Side chains at the interface of a minibinder and L-threonylcarbamoyladenylate synthase

The surface this binder covered on bacterial L-threonylcarbamoyladenylate synthase consisted largely of loops, bordered by parts of helices and strands. It offered a mix of exposed backbone, charged groups and nonpolar side chains. The structures here were computed rather than measured, so every effect on binding should be read as a prediction.

Target sequence: MSSTPVITIDPGNPDPSLIQEAAGLLRQGRILAYPTETFYGLGADAGNEAAIEKLFGIKGRSFSNPIPILMGAEDELDSLVEEVPETARRLMGAFWPGPLTLVFRAAPSLSPRLTAHTGLIGIRISSHPIARSLAQALGAPLTTTSANLSGGKECVTAQEVARTIGSLLDGIVDGGRTPGLAGSTVVNVAEDPPQLLRVGMIPEGEITKVLRGRALK

Starting minibinder, 67 residues: RLDVDLEEWEQDDNFLLVAEMIRQGSKEQLLDLIAYSKKEVEKSGDPKRVRNTEAVIRALEQAAAAR

Structure prediction before any mutation:
């Protein structure tokens, strides 16, 4: 059996033709691993129902737990969510692009498969040049969940991805080692006050500082 | 009262956002998610997804009953 293809892209200056090649595979409903500013992520075109179902299967993920997405640019947000609260705008201004995931009430038009029928969606604009360029080139939201089996260790290199889950993937974008210190910090902005769901690479104090005058739950 | 530790679930990628639904969802939202999740479990041959989803269903049912 052939090995899983690897597309090597320089994270310091991503080659646009290689980005478009990877984005083309995503548009075909293929599942790729790719680097982010946290860990390697698993990507599917969020507009492709079959790709989303395949991704859930690869992860062994609960049918009830939504998969977060990356946007390529902030102007995509209004089509993905019901509203963008002022508290969300403060957090976006301070930390995007970067390792902050904001949980919004999903727009009614988003696939229930993507939201797992919760009506919620986690969204980030990644600061990693490859992840951001892939999301932009895809022209649709790109799924982002860690590139490992559920309960397994997160991967920080393409070699770790290849060794652990590579046979389940259609390809791996090798953009070198990721920082791997923690996952994204997650804040629910669908509620007022916002609720800090997970402390990741952005410390709680930095979240609180930005939200001064409004308490987190 | 839940049988699961939601703080632990919030640190686990498999449970993070469903834990938020348990904290904040309306009874109707919880019941819809329960119905959906049970249908998916019935169709699945994947033991790990089934086990993880059955734990979620139990927590959702407890939360819905408390609403």
């Amino acid at each position: 059996m052939s090995s899983t293809p690897v597309i090597t892209i320089d994270p310091g200056n991503p080659d646009p033709s290689l980005i478009q090649e990877a984005a083309g595979l995503l548009r075909q409903g293929r599942i790729l691993a790719y680097p982010t500013e946290t860990f390697y992520g698993l990507g599917a075109d969020a507009g492709n129902e079959a790709a989303i179902e395949k991704l859930f299967g690869i992860k062994g993920r609960s049918f009830s737990n939504p998969i977060p997405i990356l946007m390529g640019a902030e102007d995509e947000l209004d089509s993905l969510v019901e509203e963008v609260p002022e508290t969300a705008r403060r957090l976006m201004g301070a930390f995007w692009p970067g390792p902050l995931t904001l949980v919004f009430r999903a727009a009614p038009s988003l696939s229930p498969r993507l939201t797992a029928h919760t009506g919620l969606i986690g969204i980030r604009i990644s600061s990693h040049p490859i992840a951001r360029s892939l999301a932009q080139a895809l022209g649709a939201p790109l799924t982002t969940t860690s590139a490992n089996l559920s309960g397994g260790k997160e991967c920080v290199t393409a070699q770790e991805v290849a060794r652990t889950i590579g046979s389940l993937l259609d390809g791996i974008v090798d953009g070198g080692r990721t920082p791997g210190l923690a996952g994204s910090t997650v804040v629910n902005v669908a509620e007022d006050p916002p609720q800090l769901l997970r402390v990741g690479m952005i410390p709680e104090g930095e979240i609180t500082k930005v939200l001064r005058g409004r308490a987190l739950k | 009262r839940l049988d699961v530790d939601l703080e632990e679930w919030e640190q686990d990628d498999n449970f993070l956002l469903v834990a938020e639904m348990i904290r904040q969802g309306s009874k109707e939202q919880l019941l819809d998610l329960i119905a959906y999740s049970k249908k998916e479990v019935e169709k699945s041959g994947d033991p790990k997804r089934v086990r993880n989803t059955e734990a979620v269903i139990r927590a959702l049912e407890q939360a819905a009953a408390a609403r």

Every substitution was made in the binder, and each variant was compared with the reference, meaning the best design up to that point.

Consider F15Y, at a loop position that only grazed the target's N65. Predicted affinity was neither raised nor lowered, and the starting design remained the reference. Tyrosine made the same marginal contact, so its hydroxyl apparently added little.

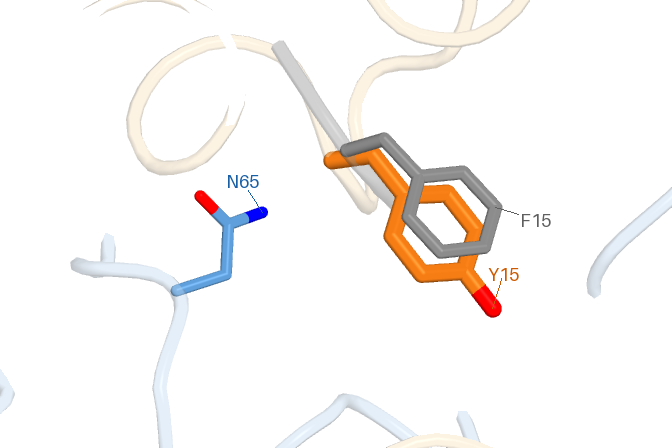
F15Y beside target N65, with the old side chain in gray, the new one in orange and target residues in blue. In every panel, a dashed line is a polar contact in that particular model; only those that persist from model to model count as bonds in the text.

T53Y replaced a helix 4 threonine that lay against target F63 and hydrogen-bonded to its backbone. Predicted binding worsened. The variant could not be placed reliably on the target, but a large ring may not fit where the small threonine sat.

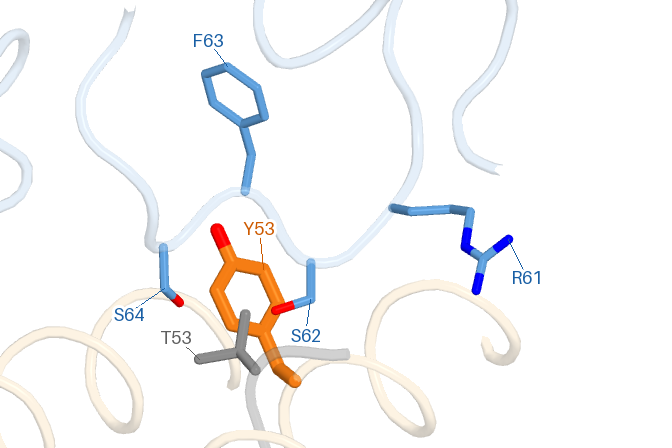
T53Y with target R61, S62, F63 and S64.

N14D and L33Q came together. The binder's loop residue N14 had hydrogen-bonded to target S150 and, through its backbone, N65, while L33 in helix 3 rested against target S64 and T118. The pair gave a predicted gain in affinity and became the reference. D14 kept those bonds and added salt bridges to target K59 and R61 and a hydrogen bond to T145. Q33 bonded to the backbone of target A116. Both plausibly suited their polar surroundings better, though this variant could not divide the credit.

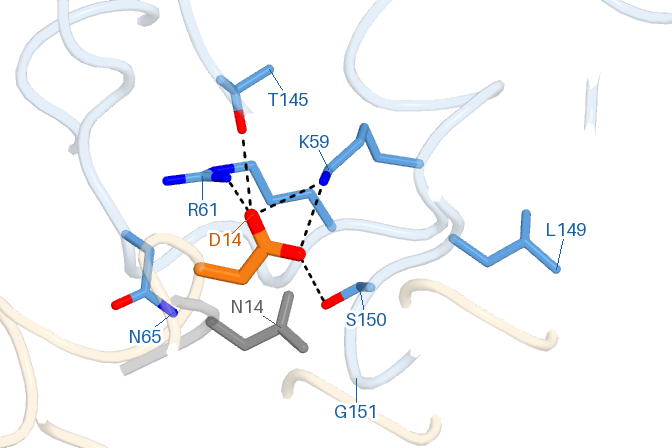
N14D among target K59, R61, N65, T145 and S150.

Y36R changed a helix 3 tyrosine that leaned on target A116 and H117. The binder was predicted to hold more loosely. Arginine still touched H117 and bonded to its backbone, but the A116 contact disappeared, as did a hydrogen bond from binder D32 to H117. A flat ring probably covered this patch better than a flexible, charged chain.

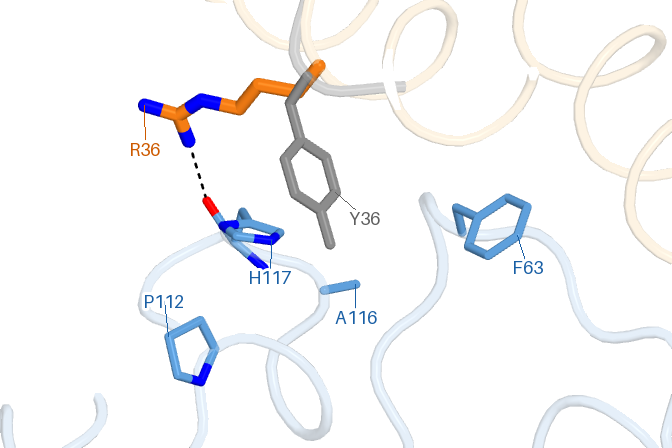
Y36R near target P112, A116 and H117.

Next, consider D14Y with Q33W, replacing the aspartate paired with target K59 and R61 and the glutamine bonded to target A116. Computed affinity fell sharply, and no dependable bound structure emerged. Lost charge pairing and added bulk were both possible causes.

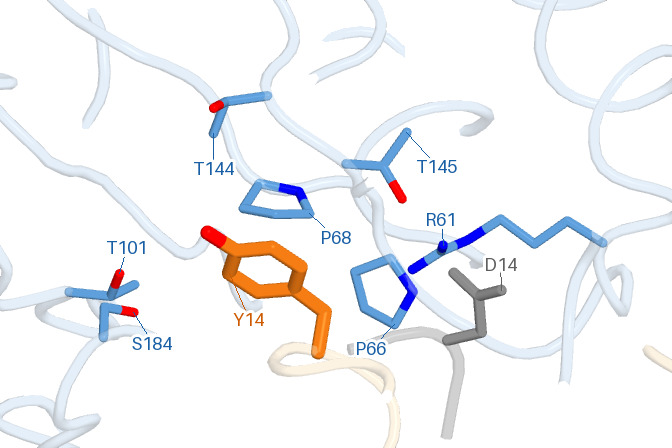
D14Y laid onto the earlier design's pose, near target R61, P66, T144 and T145.

L17I altered a helix 2 leucine in contact with target P66 and V103. Modeled binding improved, and the substitution was carried forward. Isoleucine kept both contacts, while backbone hydrogen bonds to target N65 appeared at binder positions 13 and 17 and vanished at 14. Binder Q33 also reached the backbone of target S64. Branching closer to the main chain may have seated this segment better.

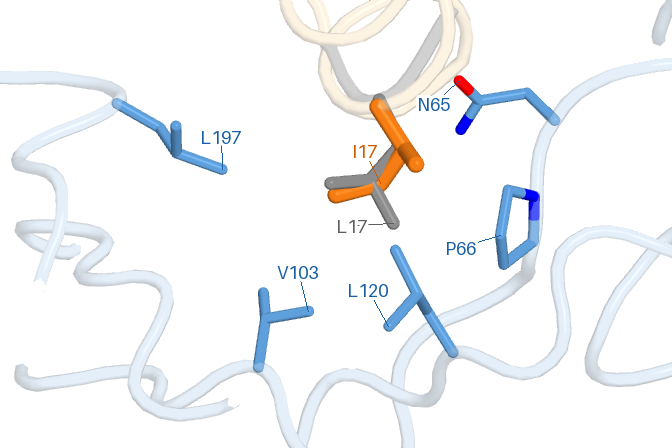
L17I with target N65, P66 and V103.

R49A shortened a helix 4 arginine that formed a salt bridge with target E53, bonded to the backbone of R61 and lay along F56, G60, R61 and F63. The variant showed a gain in predicted affinity and became the reference. Alanine retained only the G60 and F63 contacts, so the contacts did not readily explain the result. Perhaps holding a long arginine in place cost more than its interactions returned.

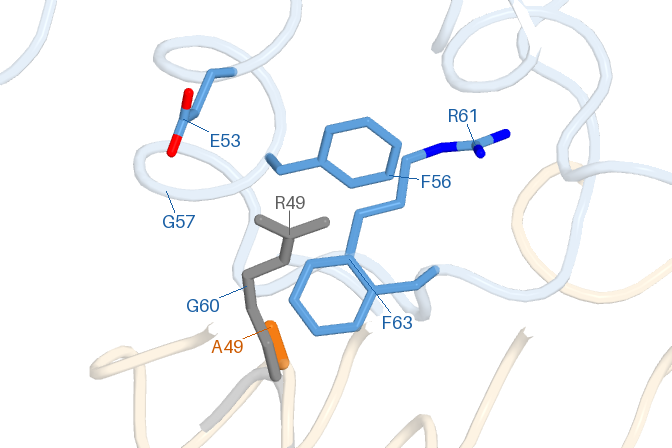
R49A near target E53, F56, G60, R61 and F63.

D13A and Y36I changed a loop aspartate, which had a salt bridge to target R198 and a backbone bond to N65, and the tyrosine covering target A116 and H117. This variant was expected to bind far more loosely. Its position on the target was uncertain, and the loss of the charge, the ring or both could have been responsible.

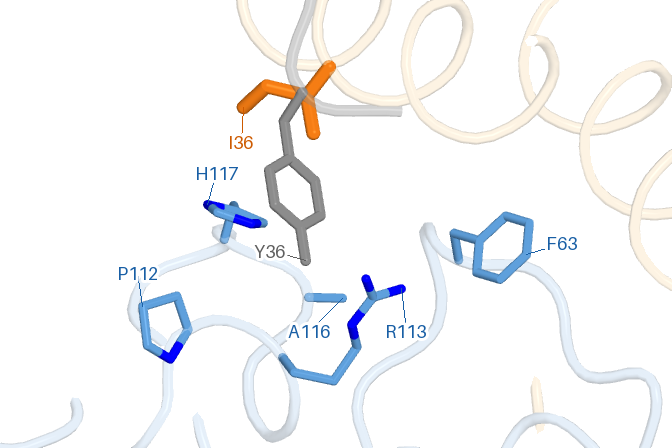
Y36I beside target P112, R113, A116 and H117.

Now take D12N with E20Q. The binder's loop residue D12 had skimmed target G151, and E20 in helix 2 lay against target Q195 and L197. Predicted affinity stayed about level, so neither substitution was kept. N12 remained peripheral, while Q20 still touched L197 and hydrogen-bonded to Q195. Neither negative charge seemed essential.

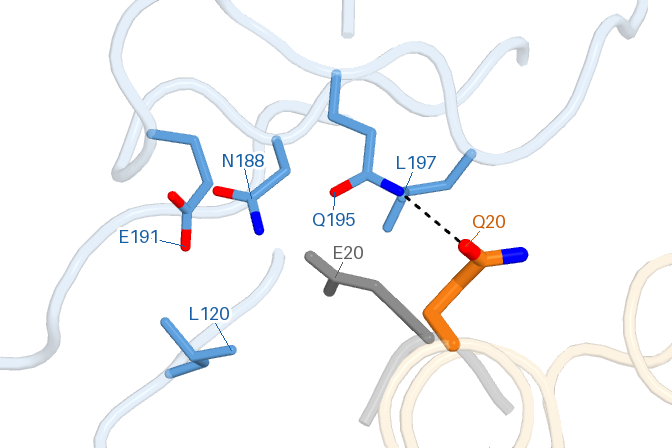
E20Q with target N188, E191, Q195 and L197.

E10F and E20G changed that same glutamate along with one in helix 1 that only brushed target L197 and R198. Computed binding held, and the reference stayed. F10 settled against L197, while G20 nearly lost touch with Q195 and L197. The effects may have canceled, or both may have been small.

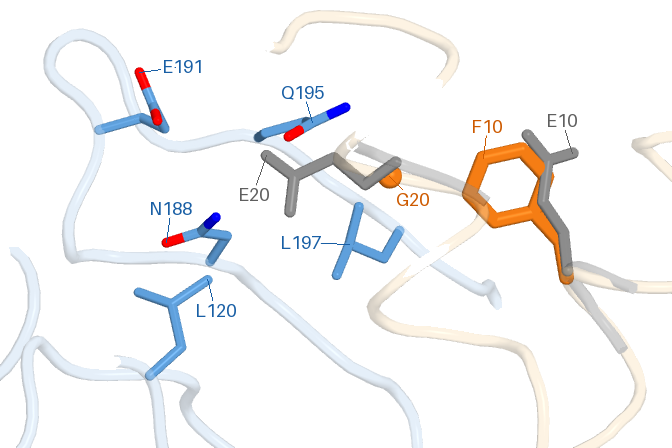
E20G and E10F near target Q195 and L197.

Q33L restored the starting leucine in place of the glutamine bonded to the backbone of target S64 and A116. The result was a predicted loss in affinity. Leucine again nestled against target S64 and T118, but its side chain could not form hydrogen bonds. Although contacts also shifted elsewhere, this suggested that glutamine helped in its own right by satisfying exposed target backbone.

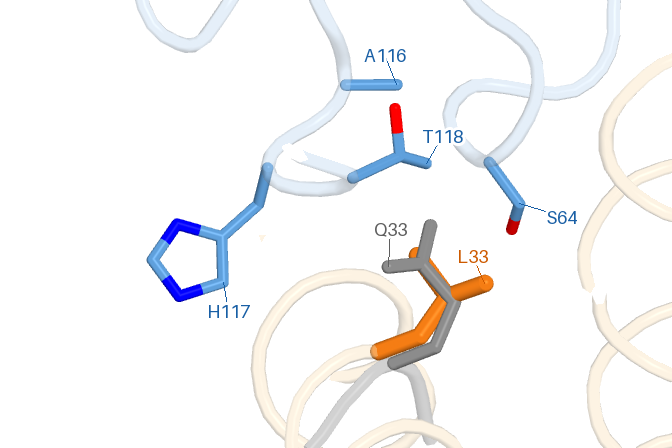
Q33L among target S64, A116, H117 and T118.

F15Y returned alongside D46L. Both loop positions had made only faint contact, F15 with target S62, N65 and S150, and D46 with target F56, G57 and G60. The binder was predicted to hold more tightly, and both substitutions entered the reference. Y15 now rested on target S62, and L46 on F56 and G57. Since F15Y alone had been neutral in an earlier background, leucine meeting the nonpolar F56 ring was the likelier explanation, though D46L was never tested alone.

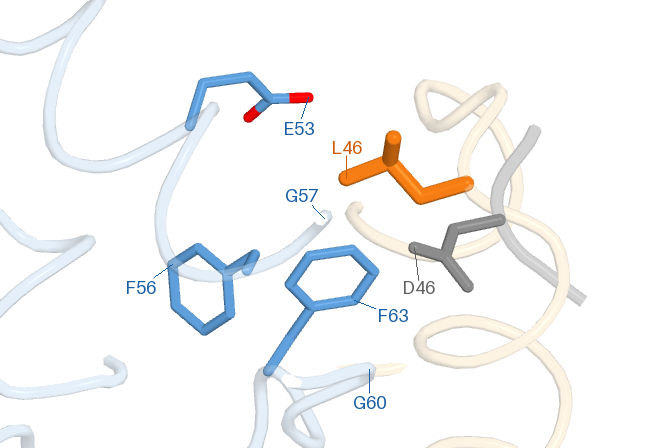
D46L near target F56, G57 and G60.

Consider S37Y, at a helix 3 serine hydrogen-bonded to target S64. Predicted affinity was lowered. Tyrosine bonded to the backbone of target S64 and A116, but binder Q33 lost its bond to S64 and binder Y36 its contact with A116. The ring seemed to win its contacts at its neighbors' expense.

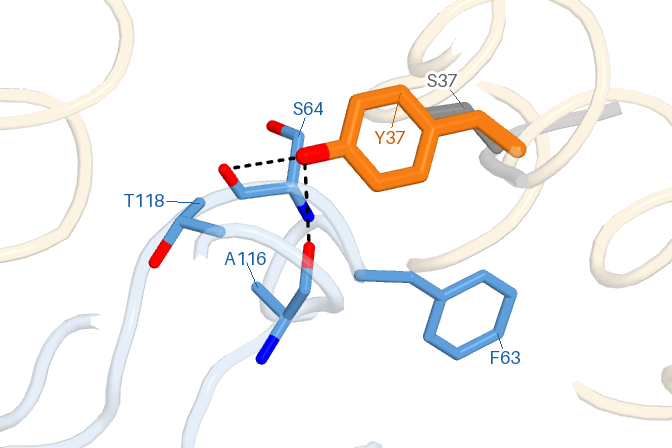
S37Y with target F63, S64, A116 and T118.

L16V trimmed a helix 2 leucine that touched target V186, L197 and R198 and made a backbone bond to N65. Modeled binding held, leaving the reference unchanged. Valine kept only the L197 contact, which suggested that leucine's longer reach contributed little.

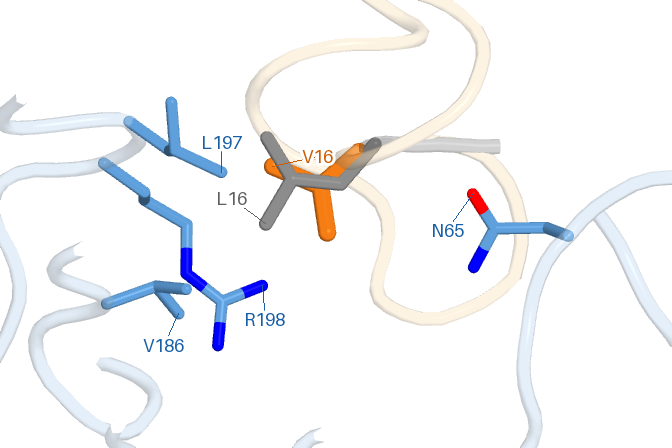
L16V near target N65, V186, L197 and R198.

D14H replaced the aspartate that formed salt bridges with target K59 and R61 and hydrogen bonds with T145 and S150. The variant was predicted to bind much more loosely. Histidine still occupied the site and hydrogen-bonded to K59 and T145, but the salt bridges were gone and nearby backbone bonds rearranged. Negative charge was probably what this site rewarded.

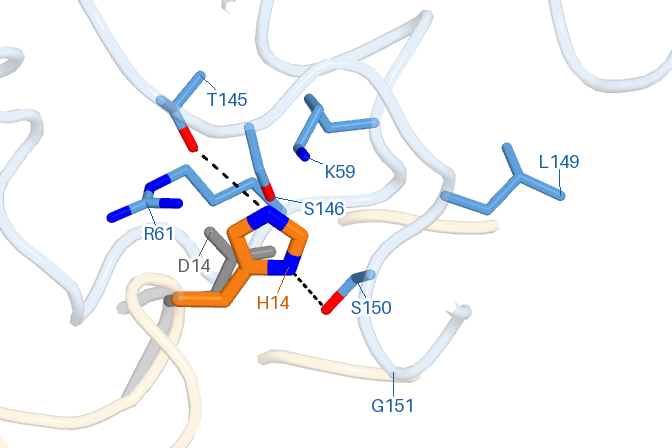
D14H among target K59, R61, T145 and S150.

The best design overall carried N14D, F15Y, L17I, L33Q, D46L and R49A, and its predicted binding was far better than that of the start.

Final sequence: RLDVDLEEWEQDDDYLIVAEMIRQGSKEQLLDQIAYSKKEVEKSGLPKAVRNTEAVIRALEQAAAAR

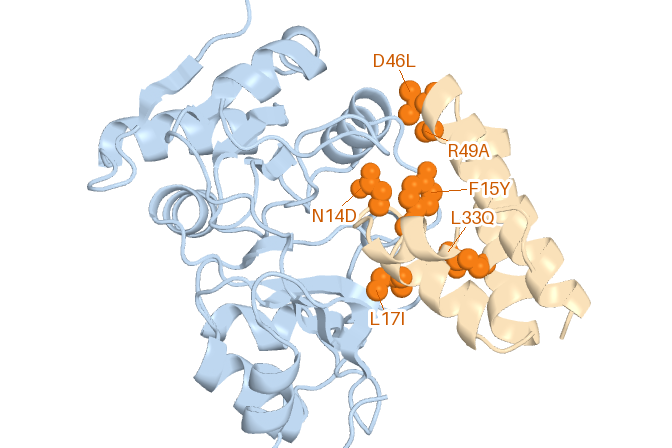
The final complex, with the target in pale blue, the binder in pale orange and side chains that differ from the start as orange spheres.

Against this target, the predictions favored a binder that gripped the loop from G60 to P66 through backbone hydrogen bonds and close packing. They favored aspartate at binder position 14, facing target K59 and R61; isoleucine at 17, against P66 and V103; glutamine at 33, bonding to exposed backbone; and tyrosine at 36, over A116 and H117. Near target F56 and F63, alanine was preferred to arginine at binder position 49, and a nonpolar side chain probably helped at 46.

Binder positions 10, 12, 15, 16 and 20 tolerated the substitutions tried. The changes to avoid, by these predictions, were removing the charge at 14, losing the amide at 33 or the ring at 36, and putting a bulky aromatic in place of the small polar residues at 37 and 53.